Scientist: The target is an Immunity protein 40 domain-containing protein from Bacteroidales.

Target sequence: MEIEKAIKETGINRYYSLKDLYGYENDTFVFPKEEAIKIINFLREDFFPVTGLSLWILNGNDCKVGCAWWHCDEIENENPYSHLKRSCDTAIKYIEDITDDSQKDNFLWEIDFSRMKA

Starting minibinder: NLPKSIFVAPGGGGEGYTLDFDIYSDEEIIETLEEVIEDIDEFIEKQHKNDPDKIKAFEELREELEEIIEELRQ

Co-folded model of the target and the binder:
């Protein structure tokens, strides 16, 4: 699944290309807090655990990675549906804990995800 | 050419805070940034060693933090 499908299906209007803002070779998108949460909720419904988050700080027309990141590995013998729920729920909590109202427009989130294994 | 502050969230699951250069001593800032640099190296090695885009971004951050430390030690 490509992140572009999640953008289309959630109908979010505010997102940024790291290819454009920073210079990634591959198309990768970053999202403000509210939009990131909508993307993560779509990933949960479509069975894609969130494996990582990286903070990007927007400054005018460019951005750079910030000093905040998070990851969520599977726990040994964990039910795959438990990992899906845990990864998505704790990713949302991390975004909410890090991003206060004063930072909501300039803190952007890069979301890493994988397909849930059967 | 030092920034006024840097947002940091060390430990990958804790709360973040603003490392304000007017509030914290140079020694406190250096110690915190050295911890962040160690965390960057671990994060790249364990999670993104096959992602050239991410490696470049985090290496540039690491270089910026090292420059700040060097400037504080002058």
């Amino acid at each position: 699944m490509e992140i572009e499908k999640a953008i289309k299906e959630t109908g979010i209007n505010r997102y940024y290309s790291l290819k454009d803002l920073y210079g990634y070779e591959n198309d990768t998108f970053v999202f403000p807090k509210e939009e990131a949460i909508k993307i993560i909720n779509f990933l949960r419904e479509d069975f894609f655990p969130v494996t990582g988050l990286s903070l990007w700080i927007l400054n005018g027309n460019d951005c750079k990675v910030g000093c905040a990141w998070w990851h969520c590995d599977e726990i040994e013998n964990e039910n795959p549906y438990s990992h899906l729920k845990r990864s998505c729920d704790t990713a949302i909590k991390y975004i909410e804990d890090i991003t206060d109202d004063s930072q909501k427009d300039n803190f952007l989130w890069e979301i890493d995800f994988s397909r849930m294994k059967a | 050419n030092l920034p006024k502050s840097i947002f940091v969230a060390p430990g990958g699951g804790g709360e973040g805070y603003t490392l304000d250069f007017d509030i914290y001593s140079d020694e406190e800032i250096i110690e915190t940034l050295e911890e962040v640099i160690e965390d960057i190296d671990e994060f790249i090695e364990k999670q993104h060693k096959n992602d050239p885009d991410k490696i470049k971004a985090f290496e540039e951050l690491r270089e910026e933090l090292e420059e700040i430390i060097e400037e504080l030690r002058q």

All structures and outcomes here are computed predictions, unconfirmed by experiment.

The first mutant is I6V+E64D. Binder I6 grazes target C67, and binder E64 lies against target K64, forming a salt bridge. How does the interaction change?

Colleague: It is predicted to stay about the same, so the start remains the running best. Both shorter side chains keep their partners, and the surviving salt bridge may be all that binder position 64 needs.

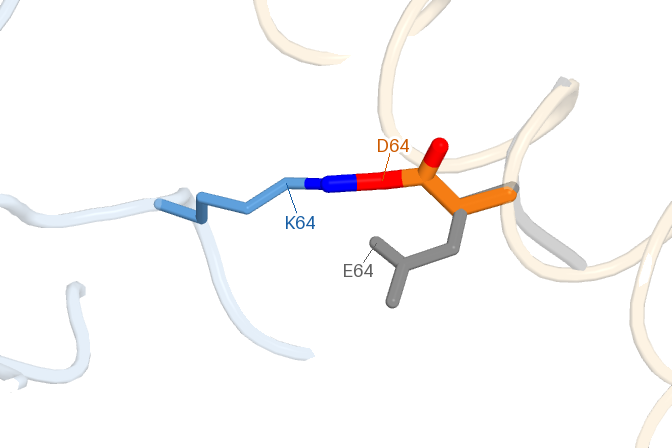
E64D beside target K64, with the old side chain gray, the new one orange and target residues blue. Each close-up shows one of several predicted models, with close polar atoms joined by dashes; a bond that most other predictions lack is treated as absent in the text.

Scientist: Binder K54 forms salt bridges with target E110 and D112, and binder L65 touches target C67. Does K54I+L65F improve recognition?

Colleague: No, predicted recognition worsens. Binder F65 keeps its partner, but isoleucine cannot pair with the two acids, which probably explains the loss.

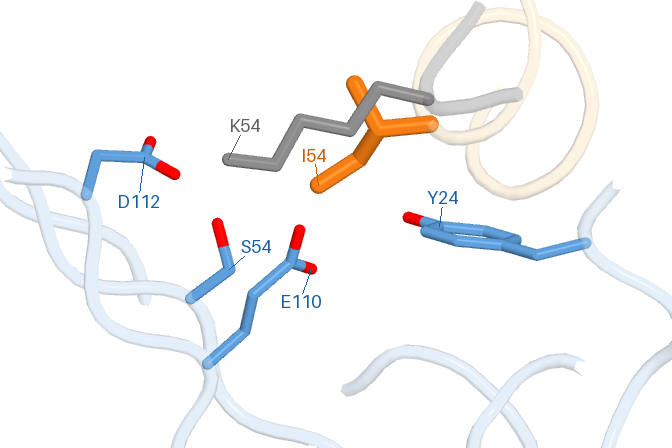
K54I with target Y24, S54, E110 and D112.

Scientist: Binder A9 shares a backbone hydrogen bond with target C67 and touches target A68, while binder V36 meets that same cysteine. Does A9L+V36A retain less affinity than the running best?

Colleague: Yes, much less is predicted. The binder shifts, and neither new residue holds a steady contact. Added bulk in the loop or lost packing from the helix could be responsible.

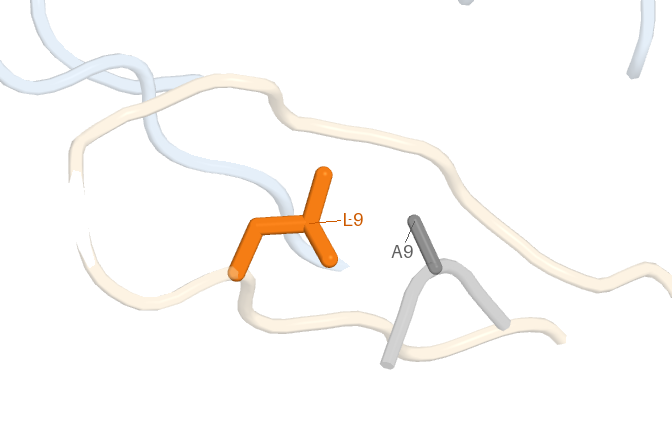
A9L, with the old binder laid onto the new pose.

Scientist: A9F+E60D changes that alanine again, along with binder E60, which hydrogen-bonds to target Y22. If built, would it beat the running best?

Colleague: Probably not; it is predicted to fall far short. Both hydrogen bonds survive and binder F9 reaches target I98, but binder F7 loses target L55. The new ring may displace its neighbour.

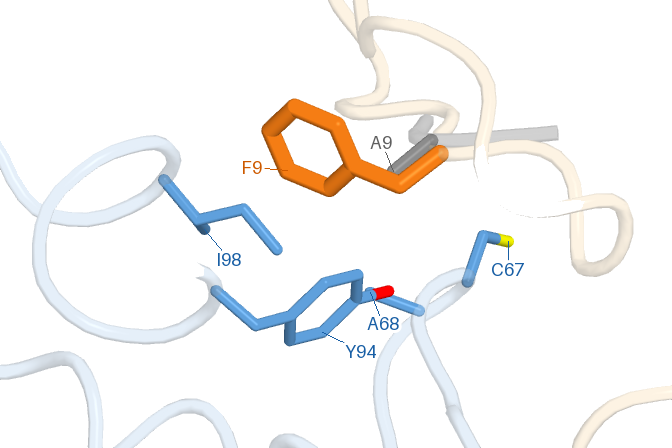
A9F with target C67, A68, Y94 and I98.

Scientist: Binder G14 skims target Y94 and I98, and binder A57 rests against target Y22 and W56. What is expected of G14L+A57V?

Colleague: Weaker predicted binding. Binder L14 finds no lasting partner. The valine adds target Y24 and V65, but binder D53 loses its hydrogen bonds to the backbone of target E25 and N26, perhaps because the extra bulk nudges the second helix.

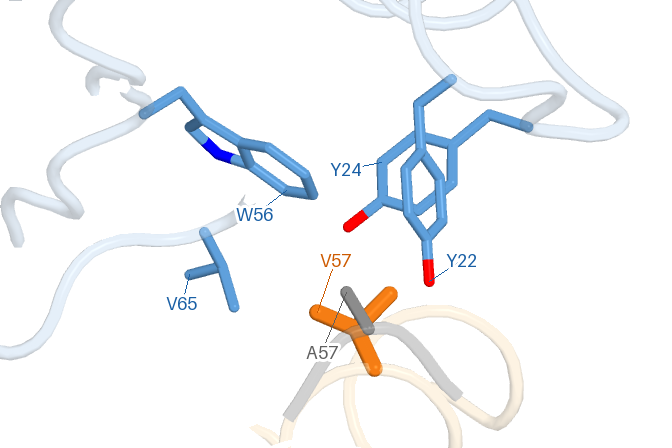
A57V with target Y22, Y24, W56 and V65.

Scientist: Binder A9 sits by target C67 and A68, and binder G12 brushes target Y94. Does A9W+G12Y favour or disfavour binding?

Colleague: It disfavours binding in the prediction. The tryptophan adds target Y94, D97 and I98, while the tyrosine makes no steady contact. These contacts don't explain the decline.

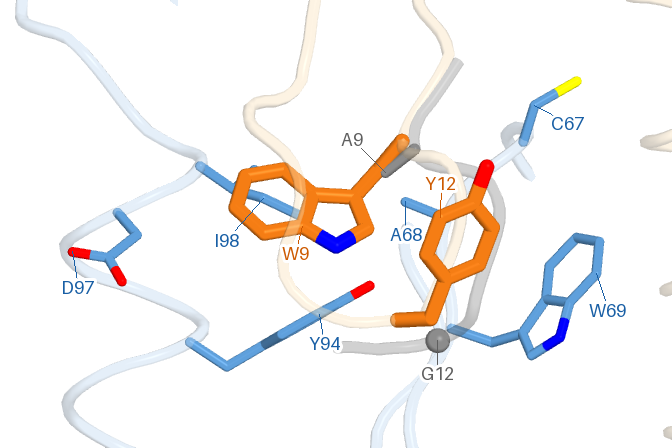
A9W+G12Y with target C67, A68, W69, Y94, D97 and I98.

Scientist: In the binder's first strand, I6 grazes target C67 and F7 nestles among target L55, I98 and F107. How does I6V+F7Y alter the interaction?

Colleague: The modelled interaction is diminished. The tyrosine hydrogen-bonds to the backbone of target I98 but loses target L55. Since I6V appeared in a neutral mutant, the likelier problem is a hydroxyl in this hydrophobic patch.

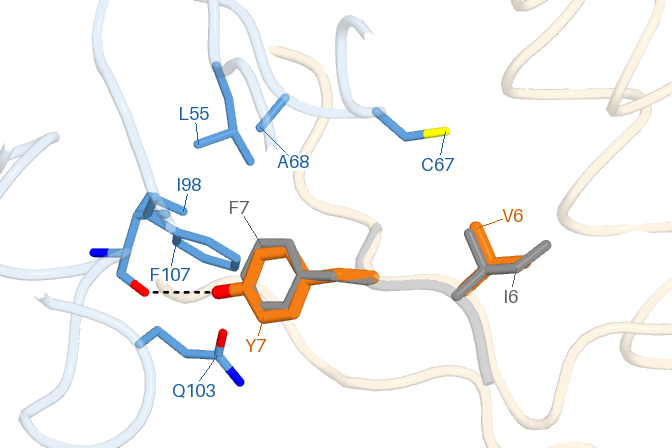
I6V+F7Y with target L55, C67, A68, I98, Q103 and F107.

Scientist: Binder K54 pairs with target E110 and D112, and binder A57 meets target Y22 and W56. Does K54N+A57Y improve recognition?

Colleague: No, predicted recognition worsens sharply. The asparagine has no stable partner, the tyrosine lies against target S54, W56 and V65, and the binder moves. Lost charge pairing and crowding may both contribute.

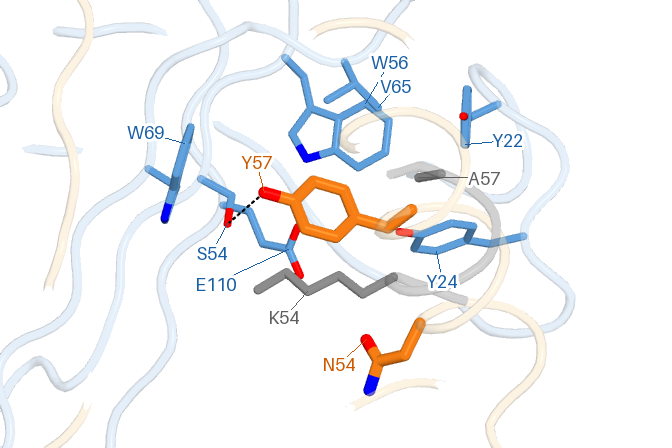
K54N+A57Y with target Y22, Y24, S54, W56, V65, W69 and E110.

Scientist: Binder L61 covers target V65 and C67, and binder L65 shares the cysteine. Does L61I+L65E retain less affinity?

Colleague: Yes, far less is expected. The isoleucine keeps only target V65, and the glutamate hardly reaches target C67. Binder K46 gains polar contacts with target H71 and D73, apparently too little to offset the lost hydrophobic cover.

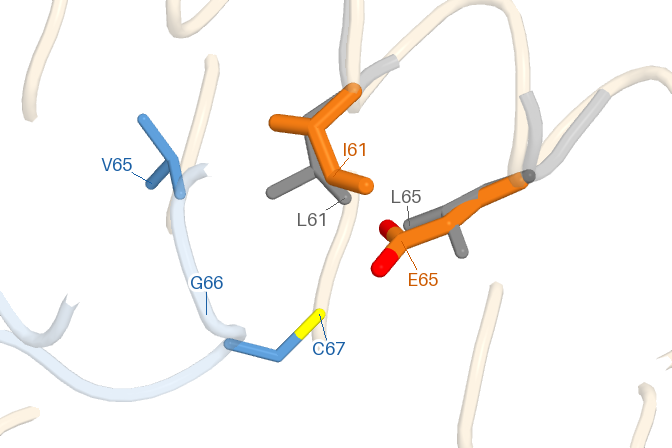
L61I+L65E with target V65, G66 and C67.

Scientist: Binder F7 contacts target L55, I98 and F107. Binder D53 lies along target Y24 and E25 and hydrogen-bonds to target E25 and N26. Would F7L+D53L beat the running best?

Colleague: Probably not; predicted binding is far weaker. Binder L7 misses target L55, and binder L53 keeps only target Y24. Leucine seems too small for the first site and cannot supply the second's hydrogen bonds.

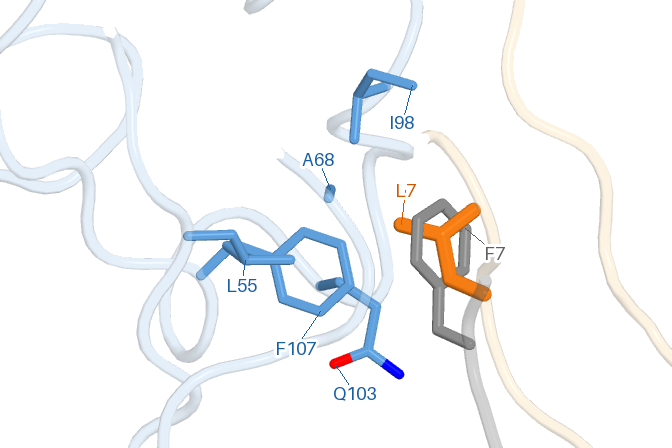
F7L with target L55, A68, I98, Q103 and F107.

Scientist: Neither P10 in the binder's loop nor K46 in its first helix touches the target steadily. What is the expected outcome of P10V+K46R?

Colleague: Improved predicted binding, making this the running best. Binder V10 forms a backbone hydrogen bond with target C67 and leans on it and target W69. Binder R46 lies against target H71, hydrogen-bonds to it and forms a salt bridge with target D73. Valine has the backbone NH that proline lacks, and arginine offers several hydrogen-bond donors, so either could help.

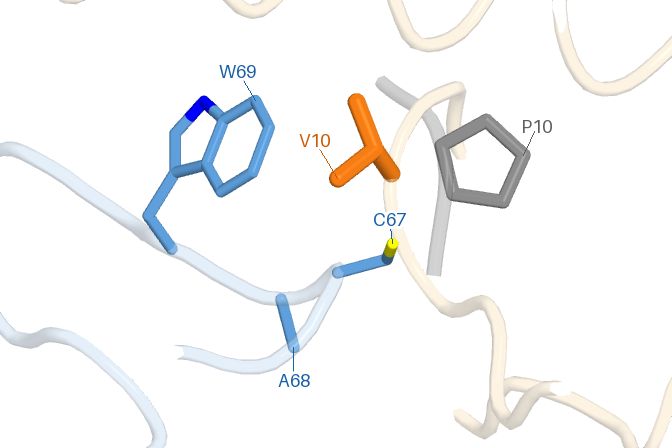
P10V with target C67, A68 and W69.

Scientist: In that design, binder D39 just brushes target W69, and binder I40 rests against it. Does D39S+I40S favour or disfavour binding?

Colleague: It favours predicted binding and becomes the running best. Both serines touch target W69, and binder S39 hydrogen-bonds to it. Binder Q47 and H48 gain hydrogen bonds to target D73 and D112, respectively, although binder V10 loses its backbone bond. Smaller side chains may let the first helix settle around the tryptophan.

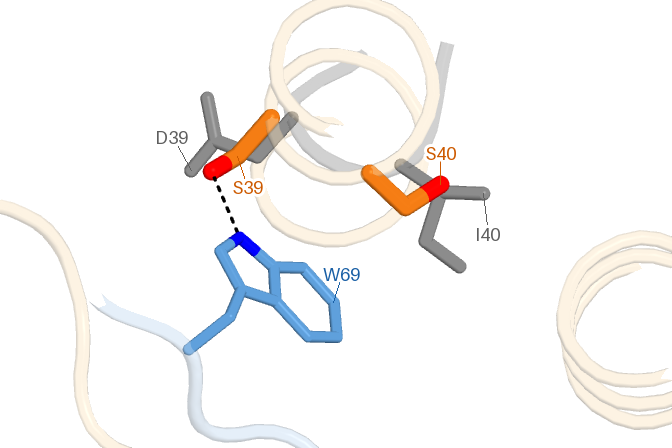
D39S+I40S with target W69.

Scientist: Binder A9 still meets target C67 and A68, and binder L61 now spans target V65, C67 and W69. How does A9M+L61R alter the interaction?

Colleague: It is predicted to be greatly diminished. The methionine adds target Y94 and I98. The arginine bonds to the backbone of target G66 but loses target C67. A charge in that hydrophobic patch is plausibly costly, though the methionine may share the blame.

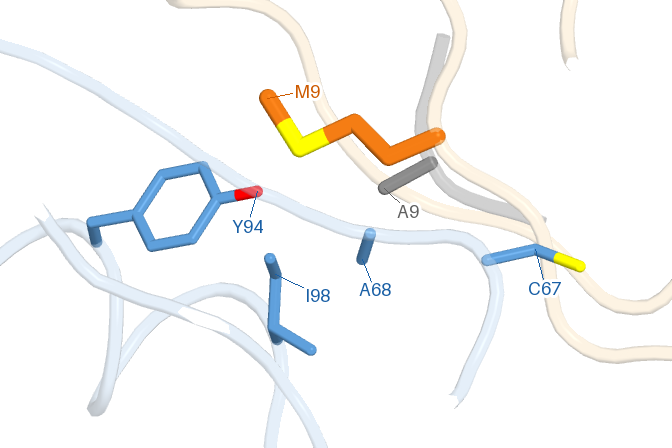
A9M with target C67, A68, Y94 and I98.

Scientist: Binder A57 faces target Y22 and W56, and binder F58 presses against target V65 and W69. Does A57I+F58V improve recognition?

Colleague: No, computed recognition is much worse. The isoleucine adds target Y24 and V65, but the valine holds no contact, and binder S39, Q47 and D53 lose hydrogen bonds. Removing the ring probably leaves a gap, while the isoleucine may crowd its site.

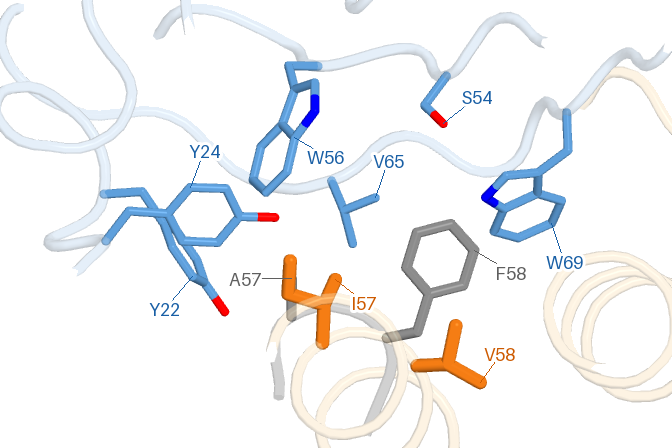
A57I+F58V with target Y22, Y24, S54, W56, V65 and W69.

Scientist: Binder S40 and L61 both touch target W69, and the leucine also covers target V65 and C67. Does S40R+L61E retain less affinity?

Colleague: Yes, predicted affinity drops steeply. The arginine keeps target W69 and bonds to the backbone of target G66, but the glutamate makes only glancing contacts. Charge again seems a poor substitute for this leucine.

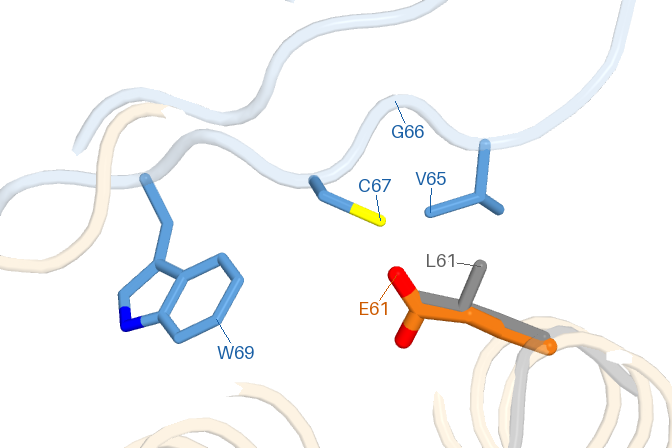
L61E with target V65, G66, C67 and W69.

Scientist: Binder G11 has no steady target contact, and binder E60 hydrogen-bonds to target Y22. If built, would G11P+E60D beat the running best?

Colleague: Most likely, according to the prediction, so it is carried forward. The aspartate keeps the hydrogen bond. The proline has no steady partner, but binder V10 regains its backbone bond to target C67 and touches target C67 and A68. Proline may stiffen the loop helpfully, though neither replacement is tested alone.

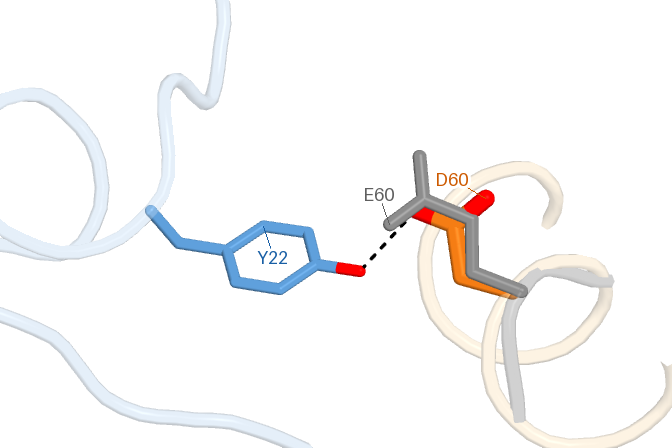
E60D with target Y22.

Scientist: Binder F7 sits among target L55, I98 and F107, and binder L61 among target V65, C67 and W69. What is expected of F7A+L61I?

Colleague: Much weaker predicted binding. The alanine keeps only target F107 and the isoleucine only target V65, suggesting that two hydrophobic anchors loosen at once.

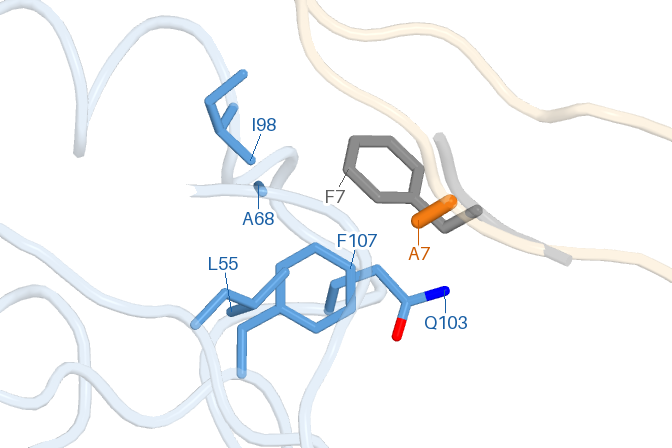
F7A with target L55, A68, I98, Q103 and F107.

Scientist: Binder A9 now meets target C67, A68 and I98, while binder K54 engages target S54, E110 and D112. Does A9E+K54R favour or disfavour binding?

Colleague: It is predicted to disfavour binding. The arginine preserves the lysine's contacts, and the glutamate adds a hydrogen bond to target Y94. However, binder V10 loses target C67 and A68, so the glutamate may unsettle the loop.

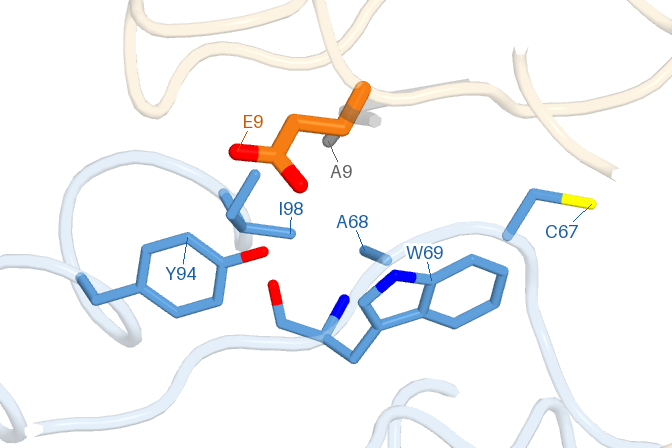
A9E with target C67, A68, W69, Y94 and I98.

Scientist: Binder V10 lies along target C67, A68 and W69, and binder F43 shares that tryptophan. How does V10Y+F43L alter the interaction?

Colleague: The predicted interaction is diminished. The leucine still touches target W69, but the tyrosine holds no contact, and binder R46 loses target H71. Tyrosine may be too large for the valine's place.

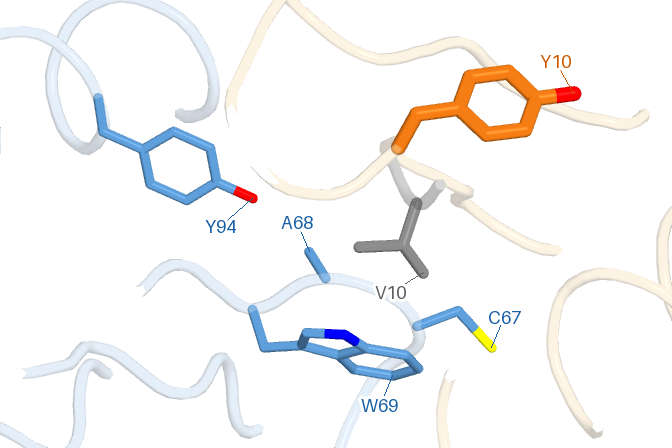
V10Y with target C67, A68, W69 and Y94.

Scientist: Which design is best overall?

Colleague: The one carrying P10V+G11P+D39S+I40S+K46R+E60D. It is predicted to bind far better than the start, with a confidently modelled interface.

Final sequence: NLPKSIFVAVPGGGEGYTLDFDIYSDEEIIETLEEVIESSDEFIERQHKNDPDKIKAFEDLREELEEIIEELRQ

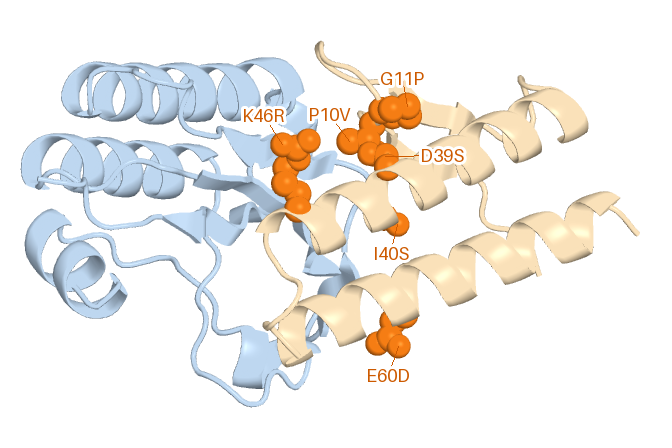
The final complex, with the target pale blue, the binder pale orange and side chains that differ from the start as orange spheres.

Scientist: What does this target want from a binder?

Colleague: Replacements come in pairs, so individual preferences are inferences. The predictions favour hydrophobic anchors: binder F7 against target L55, I98 and F107, and binder F58 and L61 over the patch formed by target V65, C67 and W69. They favour a binder loop of A9, V10 and P11 that pairs with the backbone of target C67, and small serines at binder positions 39 and 40 beside target W69.

Around these, they favour matched polar groups: binder R46 for target H71 and D73, binder D53 for target E25 and N26, and a positive charge at binder position 54 for target E110 and D112.

On the binder, the predictions argue against enlarging A9 or A57, shrinking F7 or F58, and replacing L61 with isoleucine or a charged residue, even when a new side chain reaches more of the target.